The target is an N-acetylmuramoyl-L-alanine amidase domain-containing protein from Acidaminococcaceae.

Target sequence: MEAIKRQEVLELARRARGHIRKIYLHWTAGTYDQLFPDYHLLVRGDGSLVTSTRDWTRILPHTWNRNTGALGIALCCAKDAMLYADGTFDLGDYPPTPLQVESTSILLATLSDVWKLPLEPAQIMTHAEAADLDGYGPSMAGTPAFERWDLWKLKDYDGVWRSGGAVLRGKGLYYQWVKRVKGGFIVCRSS

Starting minibinder sequence: MSLEEEFREFKEAYENGDSEFRKRIMEAANRHDSDDFLFLDPDEVLELFKEFFKIYKEYRKKR

Folding the sequences together gives this model.
């Protein structure tokens, strides 16, 4: 477990270029500083970054049947969070923080650029989204099949609770686009 | 609509929009001091997004 800066994210991502086809987004179900080795990257409560390994081509056990060629990113949050059978939820005393959301969204924009990985649900999804596709996600709440709901809902830019994947991808698209526009890269028309 | 949905629409309009619209968006983006958003205040980022979407909505009305 090693604390890293944005420049180190770029270096590690470049080393893994060509090997990563998917990103899965998680929470640890721990405190803001509790770390777990099952993920390549962890985002602490203050938005700071920790890598579990400097070789992101390693297969880690973050998402059932989805670990090969996939980067696992986990927000250190959601200790004792509960999803109830009626679809209501309680995020406990360690809800995802605004800094975690922003830092993760910036990571998505960066990795999308380096790996040419579209910011689309098919390539970048939460464990909740993956689990629903695979039959054990929040759609199964209150049944024996239900197992995972990581980042199912987050507050969107307008304060409304929406899909956590939609929130993180949407902010990622924003960061990616603003960086490209300020660099002039996306809109290289002859002036 | 979610930010994901709204921003995909905005991004497409920017990429296909006229030079005046793109210039207004660029000028708004350049009022930010940093090219690296890792150290941005989340509230400042949200306000910049709101400004972009205001400019976009004005552009859409003219079409």
């Amino acid at each position: 477990m090693e604390a890293i800066k944005r420049q180190e994210v770029l270096e590690l991502a470049r080393r893994a270029r060509g090997h990563i086809r998917k990103i899965y987004l998680h929470w640890t179900a721990g405190t803001y500083d509790q770390l777990f080795p099952d993920y390549h990257l962890l985002v602490r409560g203050d938005g700071s970054l920790v890598t579990s390994t400097r070789d992101w081509t390693r297969i880690l056990p973050h998402t059932w049947n989805r670990n090969t060629g996939a980067l696992g990113i986990a927000l250190c949050c959601a200790k004792d969070a509960m999803l109830y059978a009626d679809g209501t939820f309680d995020l406990g005393d360690y809800p995802p923080t605004p800094l975690q959301v922003e830092s993760t969204s910036i990571l998505l924009a960066t990795l999308s650029d380096v790996w040419k990985l579209p910011l689309e649900p098919a390539q970048i999804m939460t464990h909740a989204e993956a689990a629903d596709l695979d039959g054990y996600g929040p759609s199964m709440a209150g049944t024996p099949a239900f197992e995972r709901w990581d980042l199912w809902k987050l507050k969107d830019y307008d304060g409304v609770w929406r899909s956590g994947g939609a929130v993180l991808r949407g902010k990622g698209l924003y960061y990616q686009w603003v960086k490209r526009v300020k660099g002039g890269f996306i809109v290289c028309r002859s002036s | 609509m979610s930010l994901e949905e709204e921003f995909r629409e905005f991004k497409e309009a920017y990429e296909n929009g006229d030079s005046e619209f793109r210039k207004r968006i660029m000028e708004a983006a350049n009022r930010h001091d940093s090219d690296d958003f890792l150290f941005l205040d989340p509230d400042e980022v949200l306000e910049l997004f709101k400004e972009f979407f205001k400019i976009y909505k004005e552009y859409r009305k003219k079409r």

All structures here are modelled, and every verdict on binding is a prediction drawn from the modelled interface, not a measurement.

Trial 1 changes binder L to K at position 3 and Y to F at position 14. The variant ranks higher than the starting design and becomes the baseline. In the first helix, L3 lay against target Y157, G170 and K171; K3 forms a salt bridge with target D156, which may offset sitting near the target's positive R162. F14 keeps target W177 and trades V181 for C188. The pose also shifts, so neither substitution can take the credit alone.

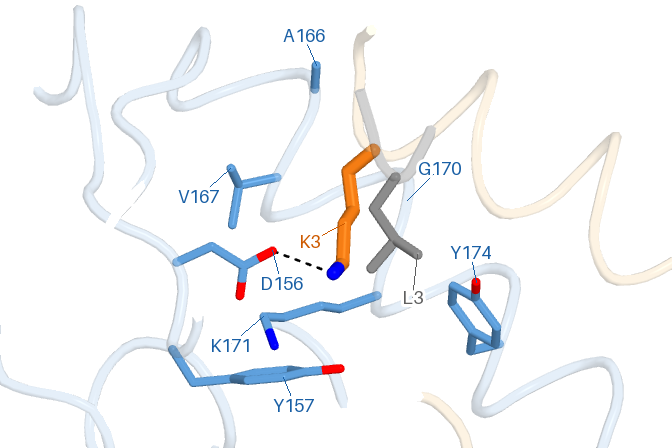
L to K at binder position 3 near target D156 and Y157, with the old side chain gray, the new one orange and target residues blue. Each close-up shows one of several predicted models, with close polar atoms joined by dashes; a bond that most other predictions lack is treated as absent in the text.

Trial 2 combines K to M at position 11, L to V at 38 and F to V at 49. It ranks far lower, and the baseline stays. Previously, binder K11 touched target W177, loop residue L38 touched target R6, L10 and I106, and F49 met target Y174 and Y175. The smaller valines may underfill these surfaces, but the model finds no reliable placement from which to judge.

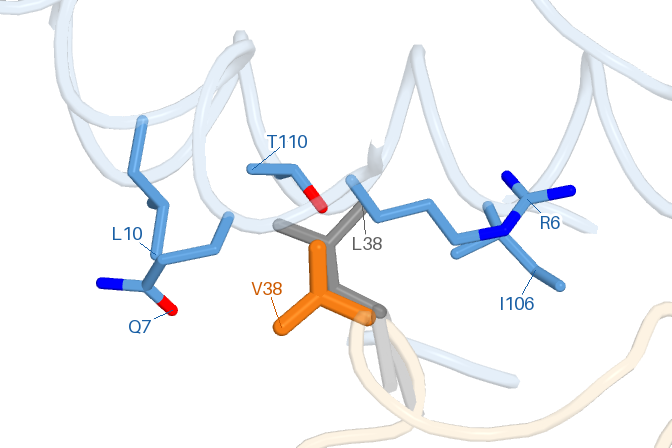
L to V at binder position 38, with target R6, L10 and I106.

In trial 3, S to E at position 19 and F to L at 49 come out ahead in the prediction, and both are kept. Position 19 makes no lasting contact either way. In the third helix, L49 retains target Y174 and Y175 and adds Y157, suggesting that a flexible aliphatic chain fits well among these rings.

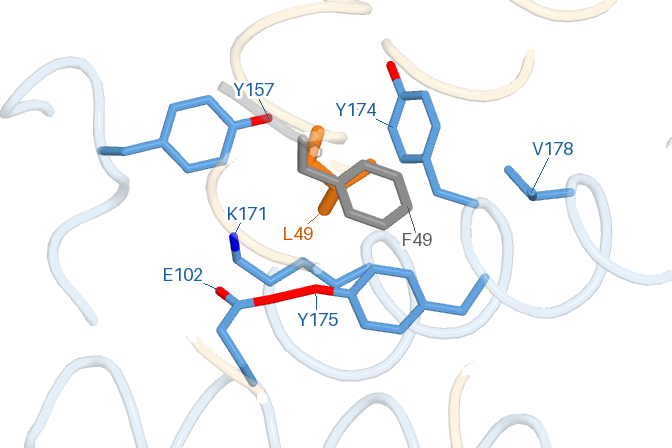
F to L at binder position 49, with target Y157, Y174 and Y175.

Trial 4, L to A at position 40, is expected to be a stronger binder and becomes the baseline. The leucine only grazed target R6, whereas A40 hydrogen-bonds to it through the backbone. Removing bulk probably lets the binder's loop settle closer.

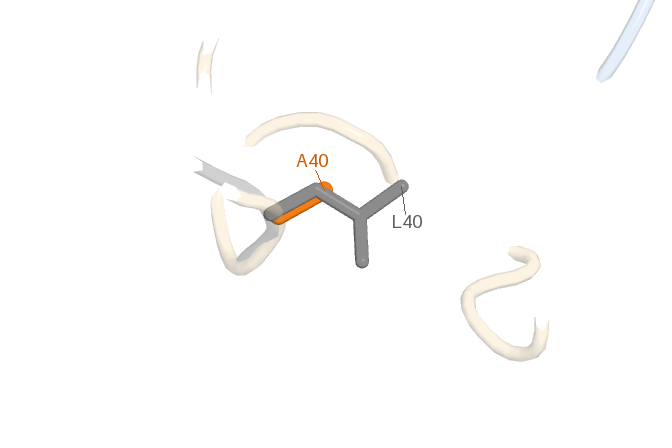
L to A at binder position 40, with no target residue near enough to draw.

Trial 5 makes four substitutions: F to V at position 37, L to Y at 38, F to D at 39 and V to L at 45. The design ranks higher, and all four carry forward. Where L38 touched target R6, L10 and I106, Y38 stretches along I106, A109, T110, Q176 and K179, hydrogen-bonding to D113 and the A109 backbone. A ring with a polar tip suits such a mixed surface. Binder V37 keeps target V178 and adds K179, D39 trades contact with target Q7 and L10 for a backbone bond to R6, and L45 adds one to target Y175. Their separate contributions are unknown.

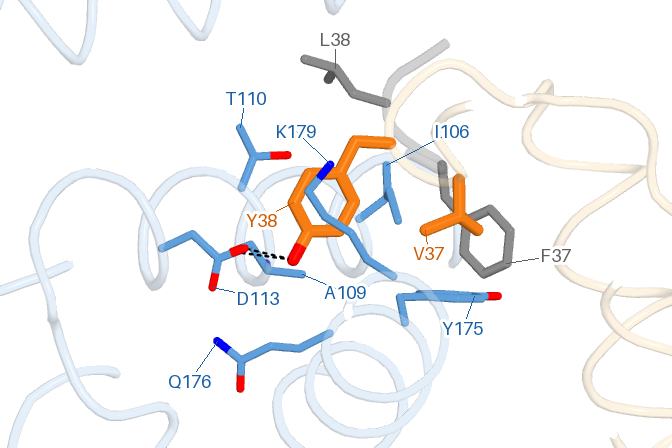
L to Y at binder position 38 and F to V at 37, with target I106, D113 and K179.

Trial 6 tries E to N at position 4 and L to F at 48. It comes out behind in the prediction and is dropped. Neutral N4 hydrogen-bonds to target E120 but gives up the salt bridge E4 made with target R169. That loss may outweigh F48 reaching target Y175 as well as V178.

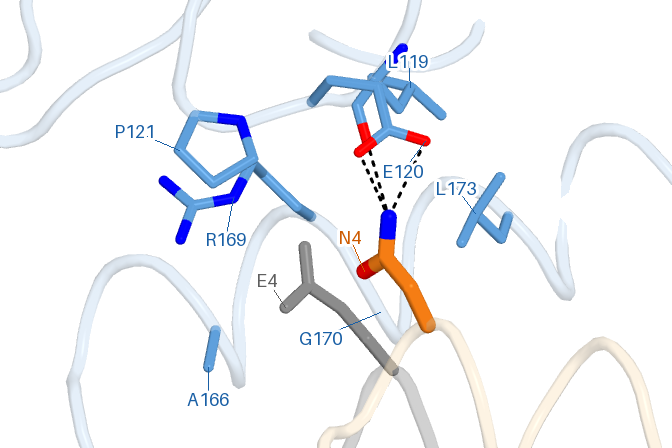
E to N at binder position 4, with target E120 and R169.

Trial 7, L to I at position 46, ranks about level, leaving the baseline in place. The side chain keeps target E102 and exchanges Y157 for P98, apparently an even trade between similar hydrophobic residues.

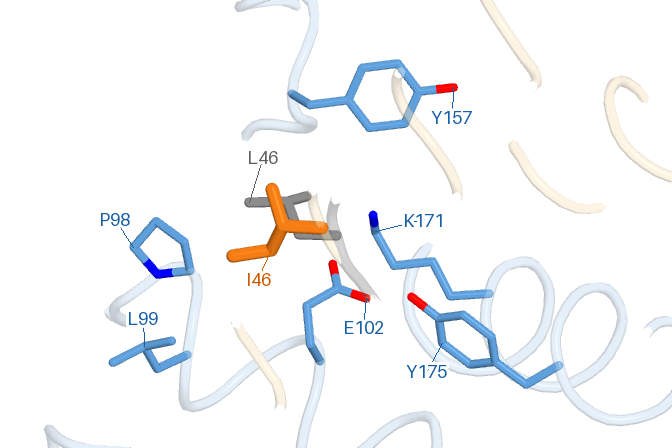
L to I at binder position 46, with target P98, E102 and Y157.

With K to E at position 3 and F to R at 53, trial 8 is far less likely to bind, by the model, and is discarded. K3 had a salt bridge to target D156 and a hydrogen bond to Y157; E3 loses both and puts negative charge beside the aspartate. Binder R53 keeps target Y157 and gains a salt bridge with D158, so the charge reversal at position 3 is the likelier cause.

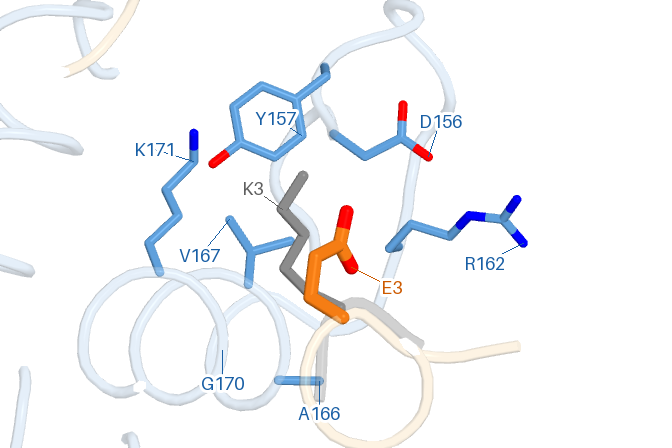
K to E at binder position 3, with target D156 and Y157.

Trial 9 pairs P to Y at position 42 with L to P at 46. It ranks lower and is not kept. Binder P42 touched target L99 and S103; Y42 leaves L99, meets R6 and hydrogen-bonds to S103. P46 retains the leucine's partners, target E102 and Y157, but proline lacks a backbone NH and may distort the third helix.

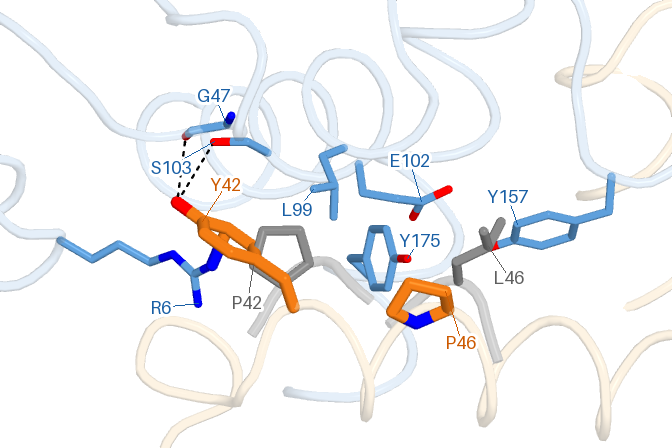
P to Y at binder position 42 and L to P at 46, with target R6, E102 and S103.

Trial 10, I to L at position 25 and P to T at 42, is expected to be a weaker binder, so the baseline holds. In the second helix, L25 loses the contact I25 had with target W177. T42 keeps target L99 and S103 and hydrogen-bonds to R6, while binder D39 loses its own bond to that arginine. Either substitution could be responsible.

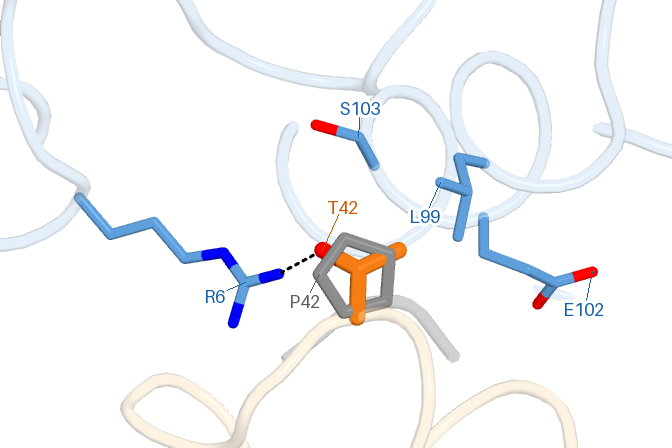
P to T at binder position 42, with target R6, L99 and S103.

Trial 11 changes M to R at position 1, S to I at 2 and D to V at 36. It falls far behind in the prediction and is set aside. Binder M1 made a backbone hydrogen bond to target R162, S2 brushed target A166, and D36 formed a salt bridge with target K179. Valine cannot make that bridge, and R1 might repel R162, but the variant's pose is too uncertain to tell.

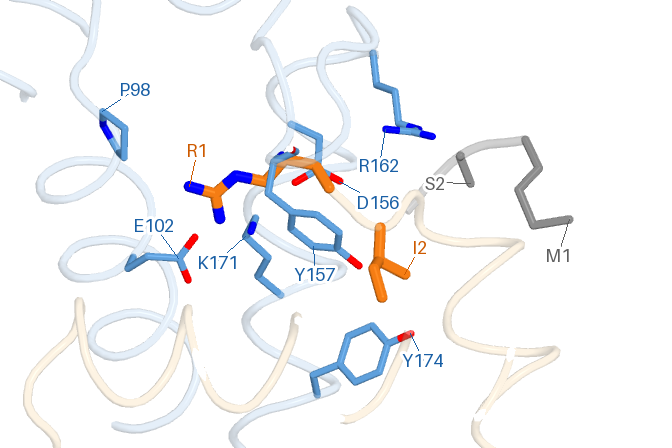
M to R at binder position 1 and S to I at 2, laid onto the baseline's pose near target D156 and R162.

In trial 12, M to I at position 26 and F to Y at 53 leave the ranking essentially unchanged, and neither is adopted. The shorter I26 no longer reaches target V181, while either ring at 53 rests against target Y157. The V181 contact appears dispensable here.

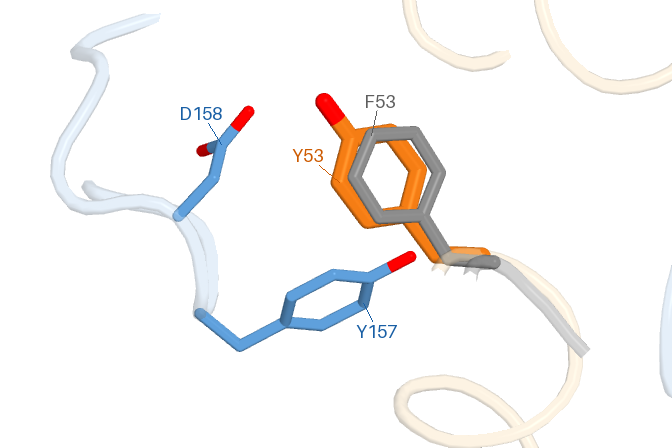
F to Y at binder position 53, with target Y157 and D158.

Trial 13, R to Y at position 8, comes out roughly even in the prediction, so R8 stays. The arginine had no stable partner, and the tyrosine reaches target L173. Hydrogen bonds lost at binder Y38 and D39 may cancel that gain.

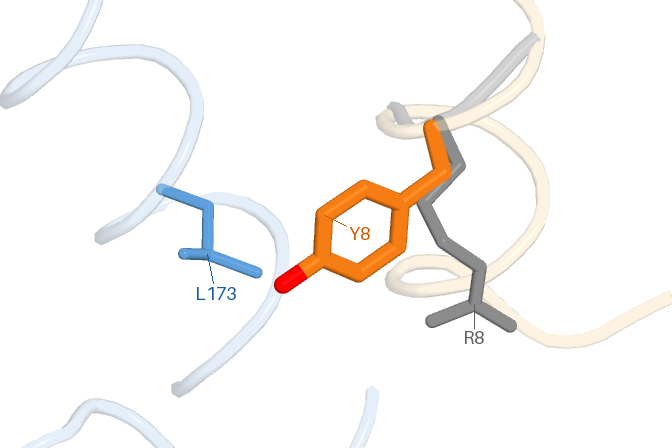
R to Y at binder position 8, with target L173.

Trial 14 combines M to I at position 26 with V to Q at 37. The variant is less likely to bind, by the model, and is dropped. I26 only skims target V181. Polar Q37 keeps target K179 but loses the hydrophobic V178, and neighboring binder D36 loses its salt bridge. Since I26 was tolerated in trial 12, glutamine is the likelier problem.

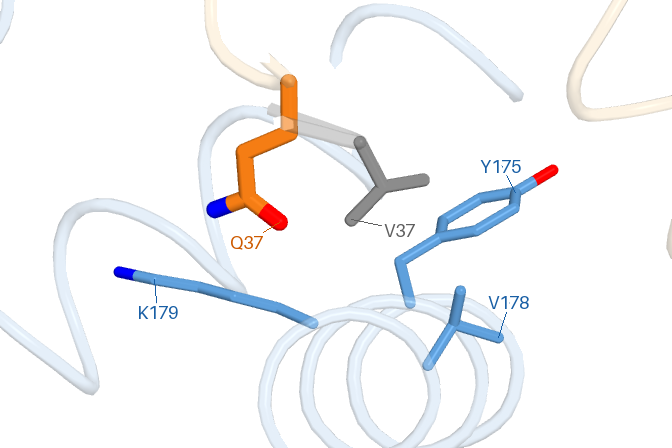
V to Q at binder position 37, with target V178 and K179.

Trial 15, F to L at position 7 and S to I at 34, ranks far lower and leaves the baseline untouched. F7 spanned target L173, Y174 and W177, but L7 misses the tryptophan. I34 loses the backbone hydrogen bond S34 made to target K182. Both losses plausibly matter.

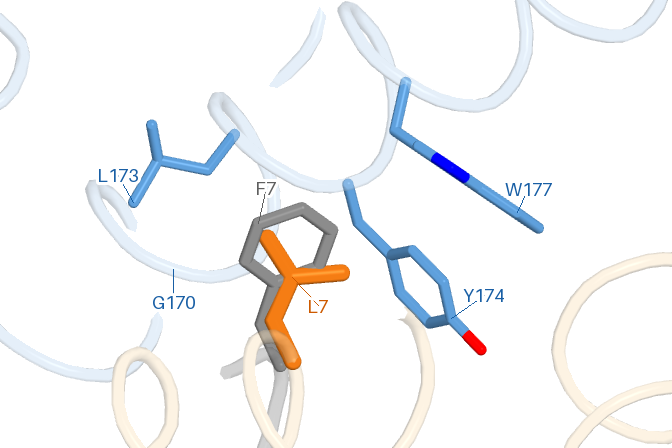
F to L at binder position 7, with target L173, Y174 and W177.

Trial 16 makes P to Y at position 42 alone. It ranks about the same and is not adopted. Y42 gives up target L99, meets R6, G47 and E102, and hydrogen-bonds to S103, with no net predicted benefit. This points to proline at position 46 as the liability in trial 9.

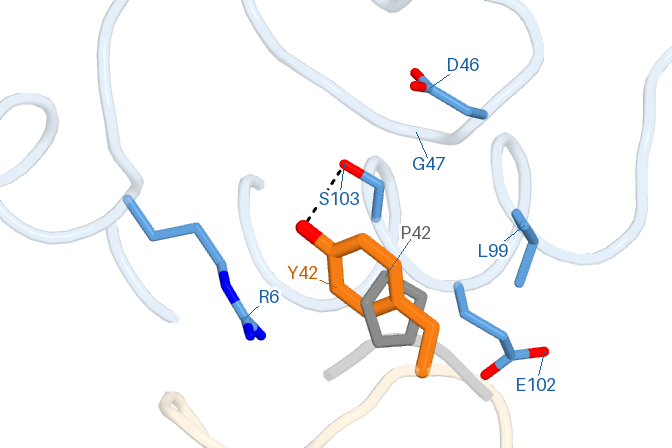
P to Y at binder position 42, with target R6, E102 and S103.

Trial 17 changes D to G at position 33, L to I at 46 and E to K at 47. It comes out ahead in the prediction and becomes the baseline. I46 again trades target Y157 for P98, which made no difference alone in trial 7. G33 just brushes target K182, and position 47 has no lasting contact before or after. The contacts do not explain the gain; loop flexibility or overall charge may contribute.

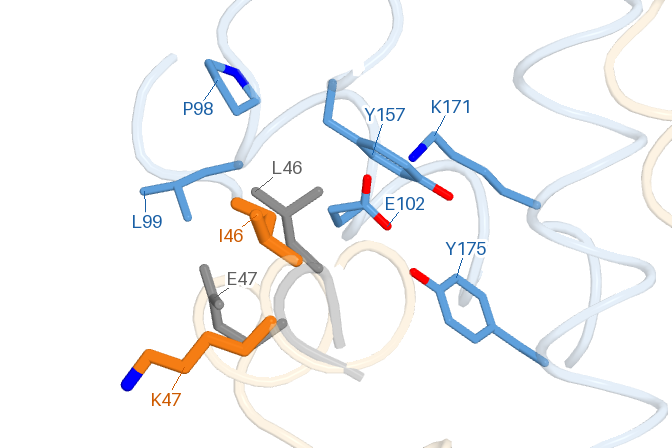
L to I at binder position 46 and E to K at 47, with target P98, E102 and Y157.

The design from trial 17 is the best overall, ranking far higher than the start with a confidently predicted interface.

Its sequence: MSKEEEFREFKEAFENGDEEFRKRIMEAANRHGSDDVYDADPDELIKLLKEFFKIYKEYRKKR

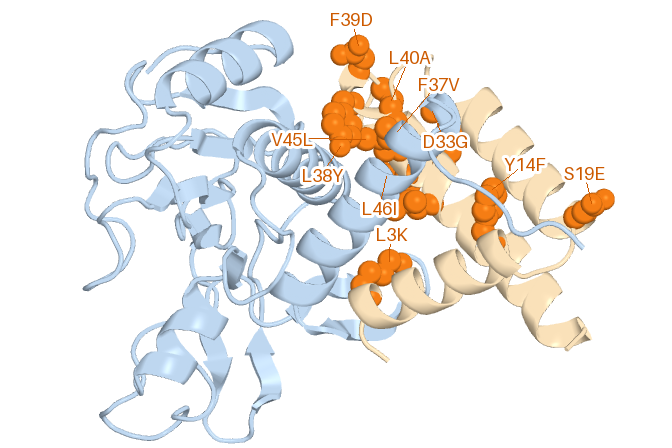
The final complex, with the target pale blue, the binder pale orange and side chains that differ from the start as orange spheres.

The predictions favor hydrophobic cover over target Y174, Y175, W177 and V178, supplied by binder F7, F10, F14, I25, V37, L45, L49 and F52, with a ring at 53 against target Y157. Around this core they favor matched charges: binder K3 with target D156, E4 with R169, D36 with K179 and D39 with R6. In the binder's loop, they favor tyrosine at 38 reaching target D113, a small residue at 40 and a backbone bond from S34 to target K182.

Things to avoid, inferred mostly from combined substitutions, are an acid at binder position 3, loss of the acids at 4 or 36, shrinking F7, a polar residue at 37 and proline at 46. Extra aromatic contact at positions 8 or 42 brings no predicted gain.